Scientist: The target is an acyl-CoA dehydrogenase from Mycolicibacterium, possibly just one domain of it.

Target sequence: MAVLVDVAADAPGLTVTEQPVLDETRRLATVTAAGVEVDTDAVWHFDGDSDAGMRALTERAALAVACDSLGVAQAMLDTTVSYTGVRQQFGRPIGSFQAVKHACADMLVTISVARQLVSAAIGKPEPRAVSMAKSYATETAVAVAGKAMQLHGGIGYTWESGLHVYLKRAALNRSLYGSPAEHRARIAQRYR

Starting minibinder sequence: SDDAELVYIRKDGSVGFYVLPAEDIEKLAKKSVVFEVGNVVAGPADDEIEELIKELAKKNKFS

Co-folded model of the target and the binder:
């Protein structure tokens, strides 16, 4: 049987290491609790089956992370299209070259699939739909962010570009609330 | 379940909700409990998750 607790940011023994963010409305952090004391009146008890309650909360959290990854992927595509439309080589924007157009089109296709899976999971939040959305969207965000850095060239790896923050966020989202491999295993169990 | 951890960081920096075995808390006739958590990743706060917790769970009360 599981319970939930609420811990103040300044609780003794709590260590919160925030990850860099571009938008403070969505925060990520690494948390360690070593000997953290909480009052028993700050403890939440499930009304029913705690395993079912935890599954419902975890699925909602996984879906929220999938939505975040879709947003990261879209931002990376948008930034890349903007950059390649301005950066010139050989007297023309690099976005005019077929190889760059093809790469951006591939990014768009994978984002479009991720968007459809996330939309389906929001509309009908069943465990399979959530697992499909979570695994695909988080893998898409990592792949798109990596390609975006590649298409920005050397500046893509600079502090000033900020692209590494998006890639790090995408990678963290991939591990939150079940890895893609764990979600694919959950989907496979349902076929059996 | 040992594999079910749910941790959020809110806009104000507070950390919401961590899953503990009820056995560790309910067996103690104490006003407080001490717990340990390894290095885990806290996801962003979500109003819908906060509302779902209130729907599924109740706060322990002392009077």
């Amino acid at each position: 049987m599981a319970v939930l607790v609420d811990v103040a940011a300044d609780a003794p023994g709590l260590t919160v290491t925030e990850q860099p963010v571009l938008d403070e409305t969505r925060r990520l952090a690494t948390v360690t609790a070593a000997g953290v004391e909480v009052d028993t009146d700050a403890v939440w008890h499930f009304d029913g089956d705690s395993d079912a309650g935890m599954r419902a909360l975890t699925e909602r959290a996984a879906l929220a992370v999938a939505c975040d990854s879709l947003g990261v992927a879209q931002a990376m595509l948008d930034t890349t299209v903007s950059y390649t439309g301005v950066r010139q080589q050989f007297g023309r924007p690099i976005g005019s070259f077929q190889a760059v157009k093809h790469a951006c089109a591939d990014m768009l296709v994978t984002i479009s699939v991720a968007r459809q899976l996330v939309s389906a999971a929001i509309g009908k939040p069943e465990p399979r739909a959530v697992s499909m959305a979570k695994s695909y969207a988080t893998e898409t965000a990592v792949a798109v962010a990596g390609k975006a850095m590649q298409l920005h060239g050397g500046i893509g790896y600079t502090w000033e570009s900020g692209l590494h923050v998006y890639l790090k966020r995408a990678a963290l989202n991939r591990s939150l609330y079940g890895s893609p491999a764990e979600h694919r295993a959950r989907i496979a169990q349902r076929y059996r | 379940s040992d594999d079910a951890e749910l941790v959020y960081i809110r806009k104000d920096g507070s950390v919401g909700f961590y899953v503990l075995p009820a056995e560790d808390i309910e067996k103690l006739a104490k006003k407080s409990v001490v717990f340990e958590v390894g290095n885990v990743v806290a996801g962003p706060a979500d109003d819908e998750i906060e509302e779902l917790i209130k729907e599924l769970a109740k706060k322990n009360k002392f009077s």

Every structure and binding outcome here is computed from a model of the interface, not measured.

Scientist: Take F35→A. The binder's F35 sits on a strand, resting against target V5, V7, A33 and V36, with backbone hydrogen bonds to G35 and V36. Is the mutant a worse binder than the starting design?

Colleague: Yes, it is predicted to bind worse, and it has no reliable pose. A methyl group probably cannot cover the hydrophobic patch that the ring spans. The starting design remains the incumbent.

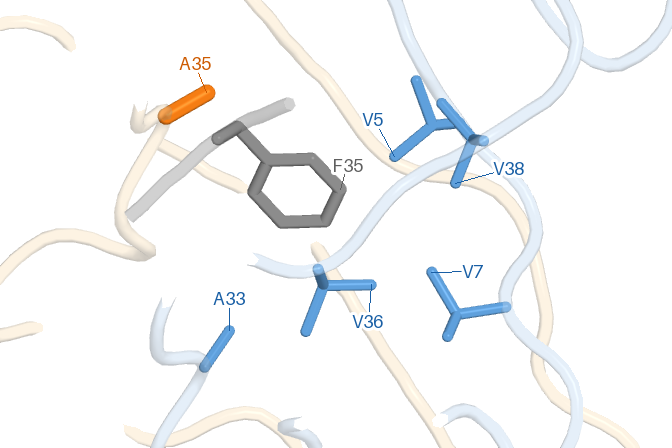
F35→A overlaid on the earlier pose near target V5, V7, A33 and V36, with the old side chain gray, the new orange and target residues blue. Here and below, any dashes link polar atoms that lie close in one sampled model; the text counts only contacts that most of the models share.

Scientist: Next come G16→F and G43→Q. Binder G16 grazes target V5 and D6, and G43 grazes R27, L28, L176 and Y177. What is the expected affinity change?

Colleague: A predicted increase, so this becomes the incumbent. F16 lies against target D6 and W44, while Q43 contacts A61 and hydrogen-bonds to Y177. Both plausibly fill space that glycine leaves empty, though the credit can't be divided.

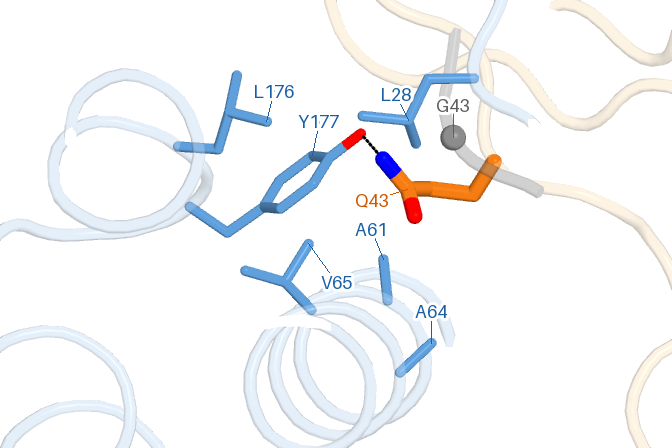
G43→Q near target A61, L176 and Y177.

Scientist: Now L20→F with F35→R. Binder L20 brushes target A2, and F35 covers V5, V7, V36 and V38. Does the mutant retain, exceed or fall short of the incumbent's binding?

Colleague: It is predicted to fall far short, with no trustworthy pose. A charge among those valines is the likely problem, consistent with alanine also losing there, but L20→F may contribute.

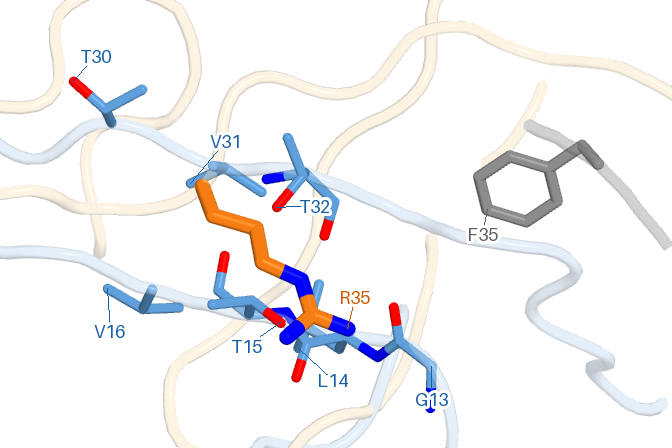
F35→R overlaid on the earlier pose, with target L14, V16 and V31.

Scientist: Binder F16 touches target D6 and W44. Does F16→V make the association less stable?

Colleague: No, modelled stability is about the same, and the incumbent stays. V16 contacts target L4 instead. Elsewhere, binder K59 gains a salt bridge to D6 and N60 loses hydrogen bonds. The ring seems dispensable in this arrangement.

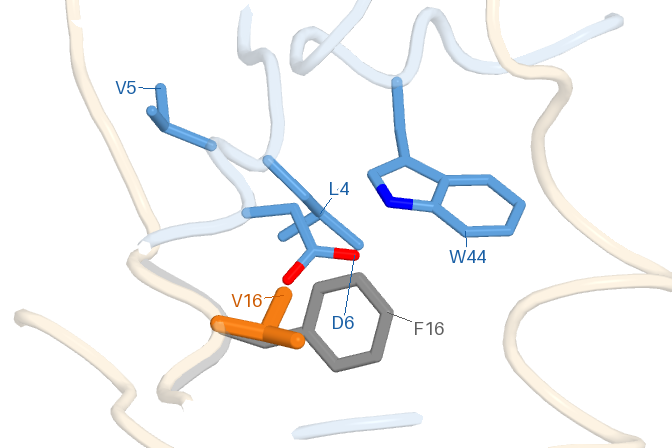
F16→V near target L4, D6 and W44.

Scientist: Binder V40 pairs its backbone with target V31. Is the binder worse after V40→P?

Colleague: Yes, predicted binding is far worse, and no dependable pose emerges. Proline has no amide hydrogen to donate and fits poorly in a strand, so it probably disrupts that pairing.

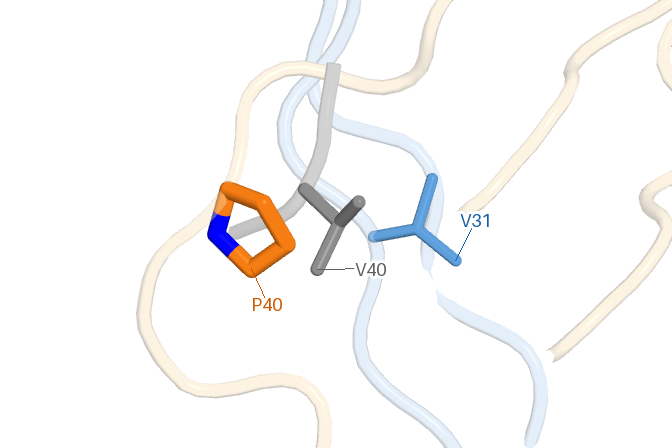
V40→P beside target V31.

Scientist: Consider N39→F and I53→R. The binder's loop residue N39 touches target T30, and its helix residue I53 leans on W44 and L57. How is affinity expected to change?

Colleague: A large decrease is predicted, without a credible pose. Arginine may be pushing a charge into a hydrophobic contact, but neither mutation is tested alone.

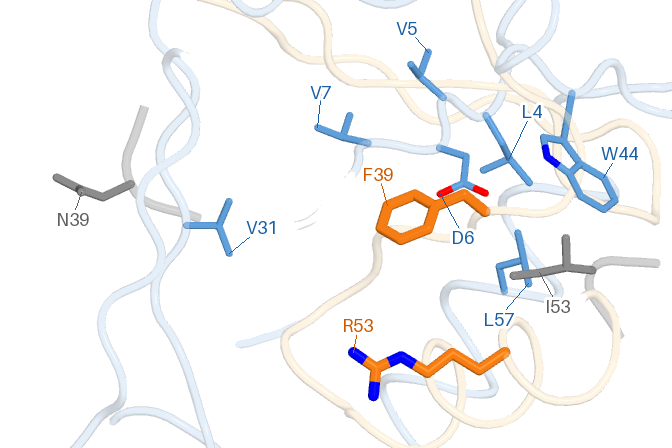
N39→F and I53→R overlaid on the earlier pose, with target V31, W44 and L57.

Scientist: Then Y18→F and E36→D. Binder Y18 contacts target A2 and M54, while E36 touches A34 and hydrogen-bonds to the backbone of G35. How does binding compare with the incumbent's?

Colleague: The prediction exceeds it, and both mutations carry forward. F18 settles among target L4, F46, M54 and L57, while D36 keeps the G35 bond but leaves A34. Shedding the hydroxyl may let the ring enter a greasier site, although the shorter acid could matter too.

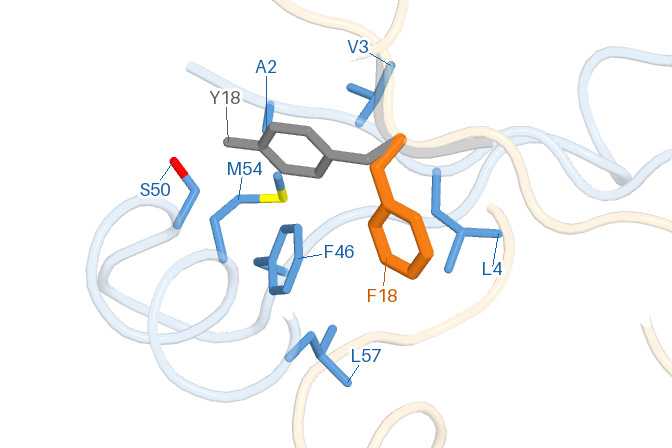
Y18→F near target L4, F46, M54 and L57.

Scientist: Binder S32 touches target E37 and hydrogen-bonds to it. Does S32→T destabilize the complex?

Colleague: No, computed stability hardly changes, so we keep serine. T32 preserves the bond and adds contact with target V38. Either small hydroxyl side chain seems to serve.

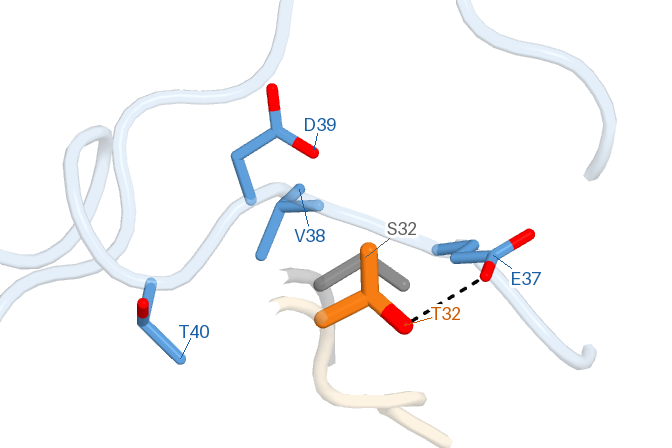
S32→T near target E37 and V38.

Scientist: What about F17→E with L52→I? Binder F17 pairs its backbone with target V5 and now nestles among V7, L14, V31 and A33. L52 touches target L57. Does this mutant bind worse?

Colleague: Yes, far worse in the prediction, and its placement is uncertain. Burying a carboxylate in that nonpolar pocket would be costly, which makes glutamate the likelier cause, though L52→I isn't cleared.

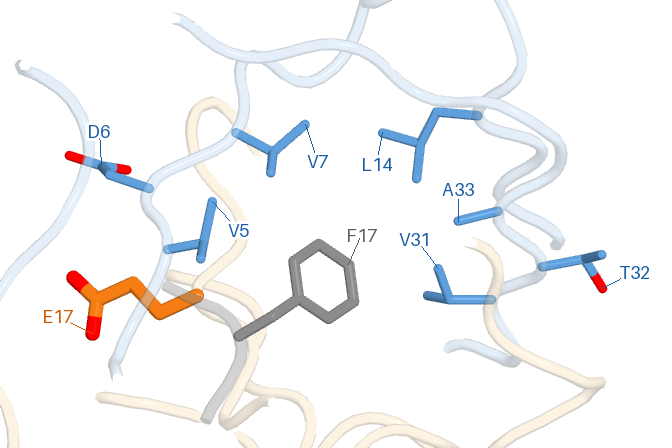
F17→E near target V7, L14, V31 and A33.

Scientist: The binder's E5, in a loop, only skims target Y177. What affinity change is expected from E5→D?

Colleague: None to speak of is predicted, and the incumbent stands. D5 makes no lasting target contact. Shortening an acid at the fringe of the interface probably gives up very little.

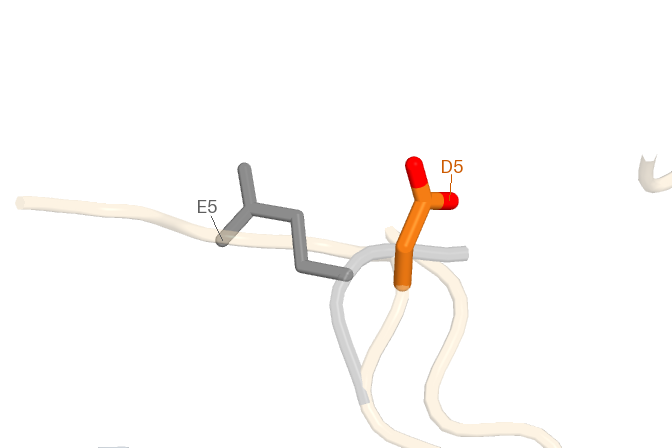
E5→D, with no target residue close enough to draw.

Scientist: Back to binder F17, among target V7, L14, V31 and A33. Does F17→S on its own match, beat or trail the incumbent?

Colleague: It trails in predicted binding. S17 keeps the backbone bond to target V5 but loses all the ring's contacts. Strand pairing alone seems insufficient, and both polar replacements suggest that this pocket needs hydrophobic bulk.

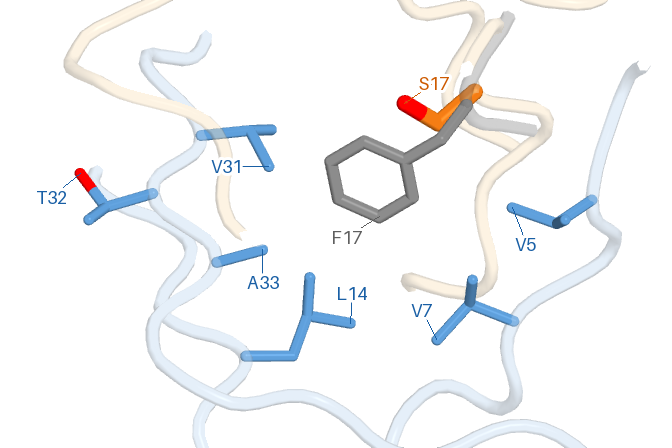
F17→S near target V5, V7, L14 and V31.

Scientist: Next are Y8→F and V40→L. Binder Y8 hydrogen-bonds to the backbone of target L57 and A61, and V40 pairs with V31. Is the association less stable?

Colleague: Yes, it is modelled as less stable. F8 loses those bonds and only brushes target L57, while L40 keeps its pairing. The missing hydroxyl is the natural suspect, though leucine also favors strands less than valine does. The same tyrosine-to-phenylalanine swap is part of a gain at position 18, so the surroundings appear to matter.

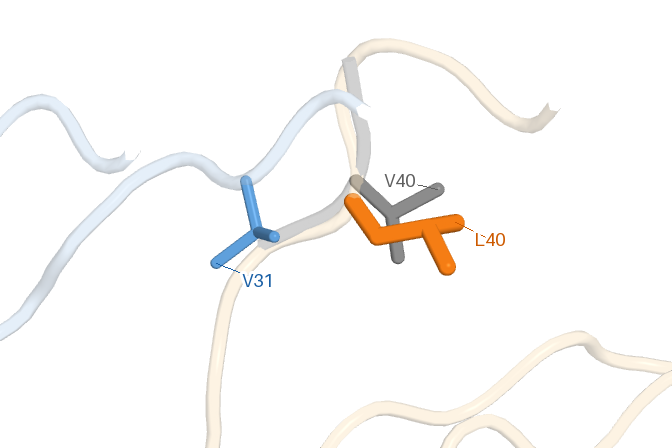
V40→L beside target V31.

Scientist: Binder I9, on the first strand, touches target V16. Is the binder worse after I9→R?

Colleague: No, it is predicted to bind better and becomes the incumbent. R9 forms a salt bridge with target E18, plausibly helping because this arginine has an acidic partner. The binder's second strand also shifts along the target: F16 now pairs with V7, and F18 occupies the pocket that F17 held. The gain may therefore reflect more than one ion pair.

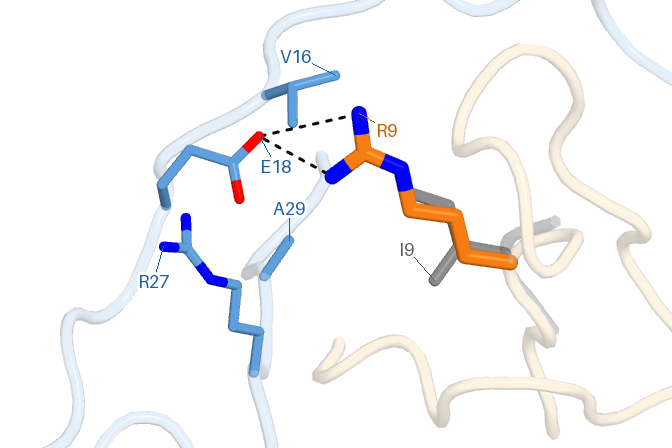
I9→R near target V16 and E18.

Scientist: Now S32→T together with V34→R. Binder S32 hydrogen-bonds to target E37, and V34 lies along G35, V36 and E37. What is the expected effect on affinity?

Colleague: Essentially none is predicted, so neither is kept. R34 makes a salt bridge to target E37, but T32 loses the hydrogen bond to it. One polar contact may simply be replacing another.

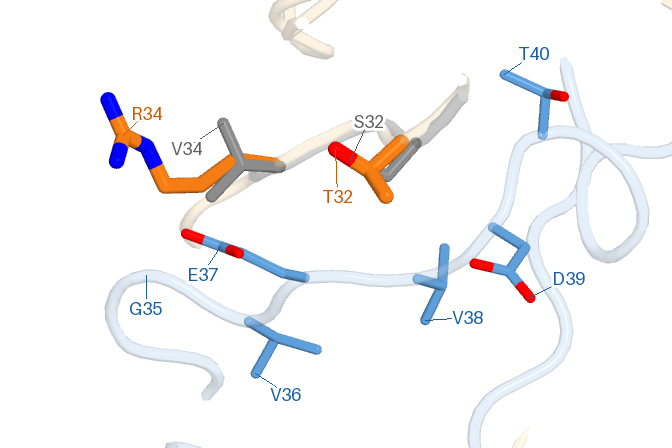
V34→R and S32→T near target G35, E37 and V38.

Scientist: Take F16→V with N60→Y. Besides pairing with target V7, binder F16 now contacts A9, L14, V16 and V31. N60 grazes T40, D41, V43 and H45. Is the incumbent's binding retained, exceeded or missed?

Colleague: The mutant falls short in the prediction. Y60 spreads over target W44, H45, F46 and D47, but the new valine touches L4 instead of the ring's partners. Valine's earlier tolerance may not carry over now that F16 has a hydrophobic site, though tyrosine could share the blame.

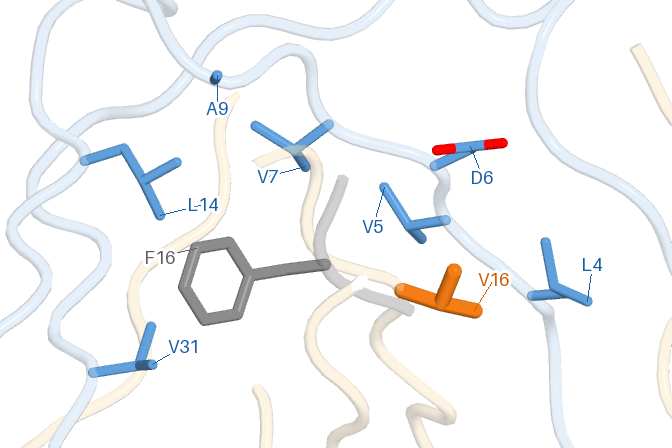
F16→V near target L4, V7, A9, L14 and V31.

Scientist: Then A22→L and G38→K, both in binder loops. A22 touches and pairs with target M1, and G38 skims V31 and T32. Does the complex become less stable?

Colleague: Yes, computed stability drops. L22 keeps target M1 and adds V3, while K38 still makes only glancing contact. These contacts don't explain the loss, though the loop may need glycine's flexibility.

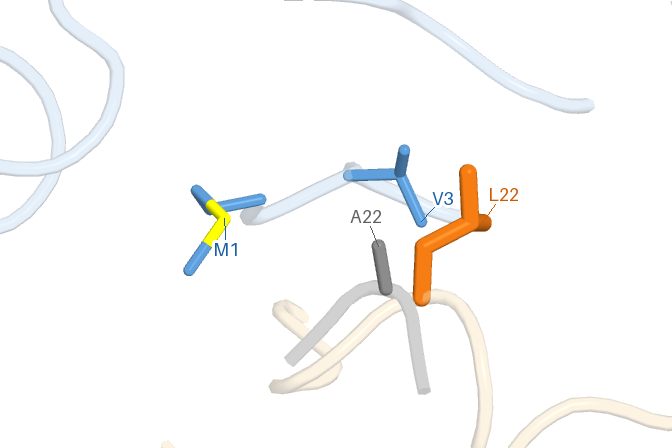
A22→L near target M1 and V3.

Scientist: Consider F16→V with K58→P. Binder F16 has the same partners as before, and K58 pairs its backbone with target H45 and forms a salt bridge with D47. Is this a worse binder than the incumbent?

Colleague: Yes, it is predicted to bind worse. P58 has no steady target contact, and the valine again moves to target L4. Proline can supply neither an amide hydrogen nor a charge, but either mutation could be responsible.

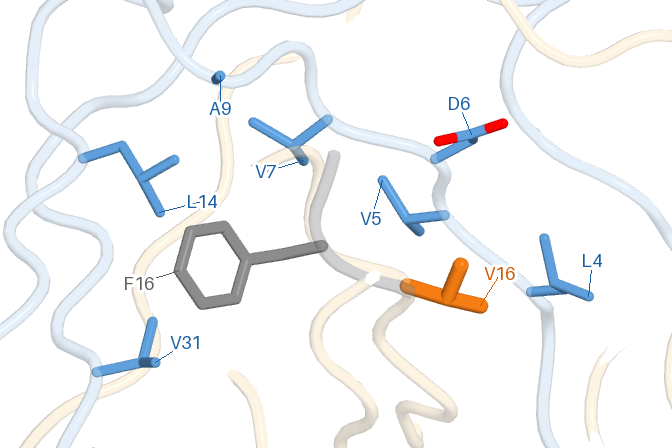
F16→V with target L4, V7, L14 and V31.

Scientist: Which design is best overall?

Colleague: The one carrying I9→R, G16→F, Y18→F, E36→D and G43→Q. Its predicted binding is far better than the starting design's, and its modelled interface is confident.

Final sequence: SDDAELVYRRKDGSVFFFVLPAEDIEKLAKKSVVFDVGNVVAQPADDEIEELIKELAKKNKFS

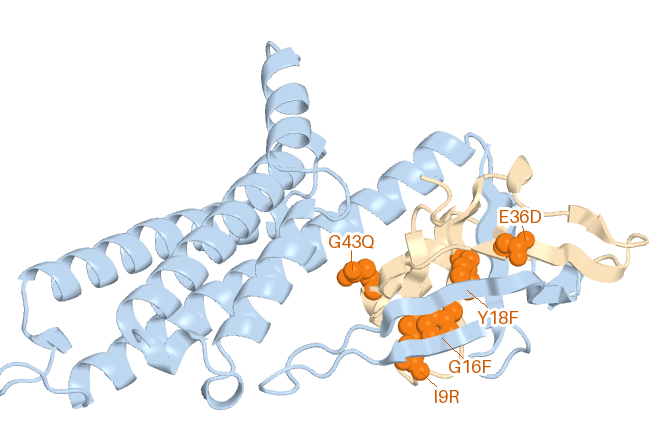
The final complex, with the target pale blue, the binder pale orange and the side chains that differ from the start as orange spheres.

Scientist: What does this target want from a binder?

Colleague: The predictions favor strands that pair with the target's own, backed by large hydrophobic side chains. Binder F35 covers target V5, V7, A33 and V36. Another ring belongs among V7, L14, V31 and A33, supplied by F18 in the final model, with F16 alongside. From the helix, binder I53 covers target L4, W44 and L57.

Polar groups are favored where they have partners: binder R9 with target E18, Y8 with the backbone of L57 and A61, Q43 with Y177, and K58 with D47. Of these, only R9 is tested alone. Conservative swaps at binder positions 5 and 32 make little difference.

The predictions disfavor small or charged residues at the aromatic anchors, and proline where the backbone pairs, most clearly at binder position 40. Extra contacts alone don't ensure a predicted gain, and a mutation tolerated earlier deserves another look once a strand shifts.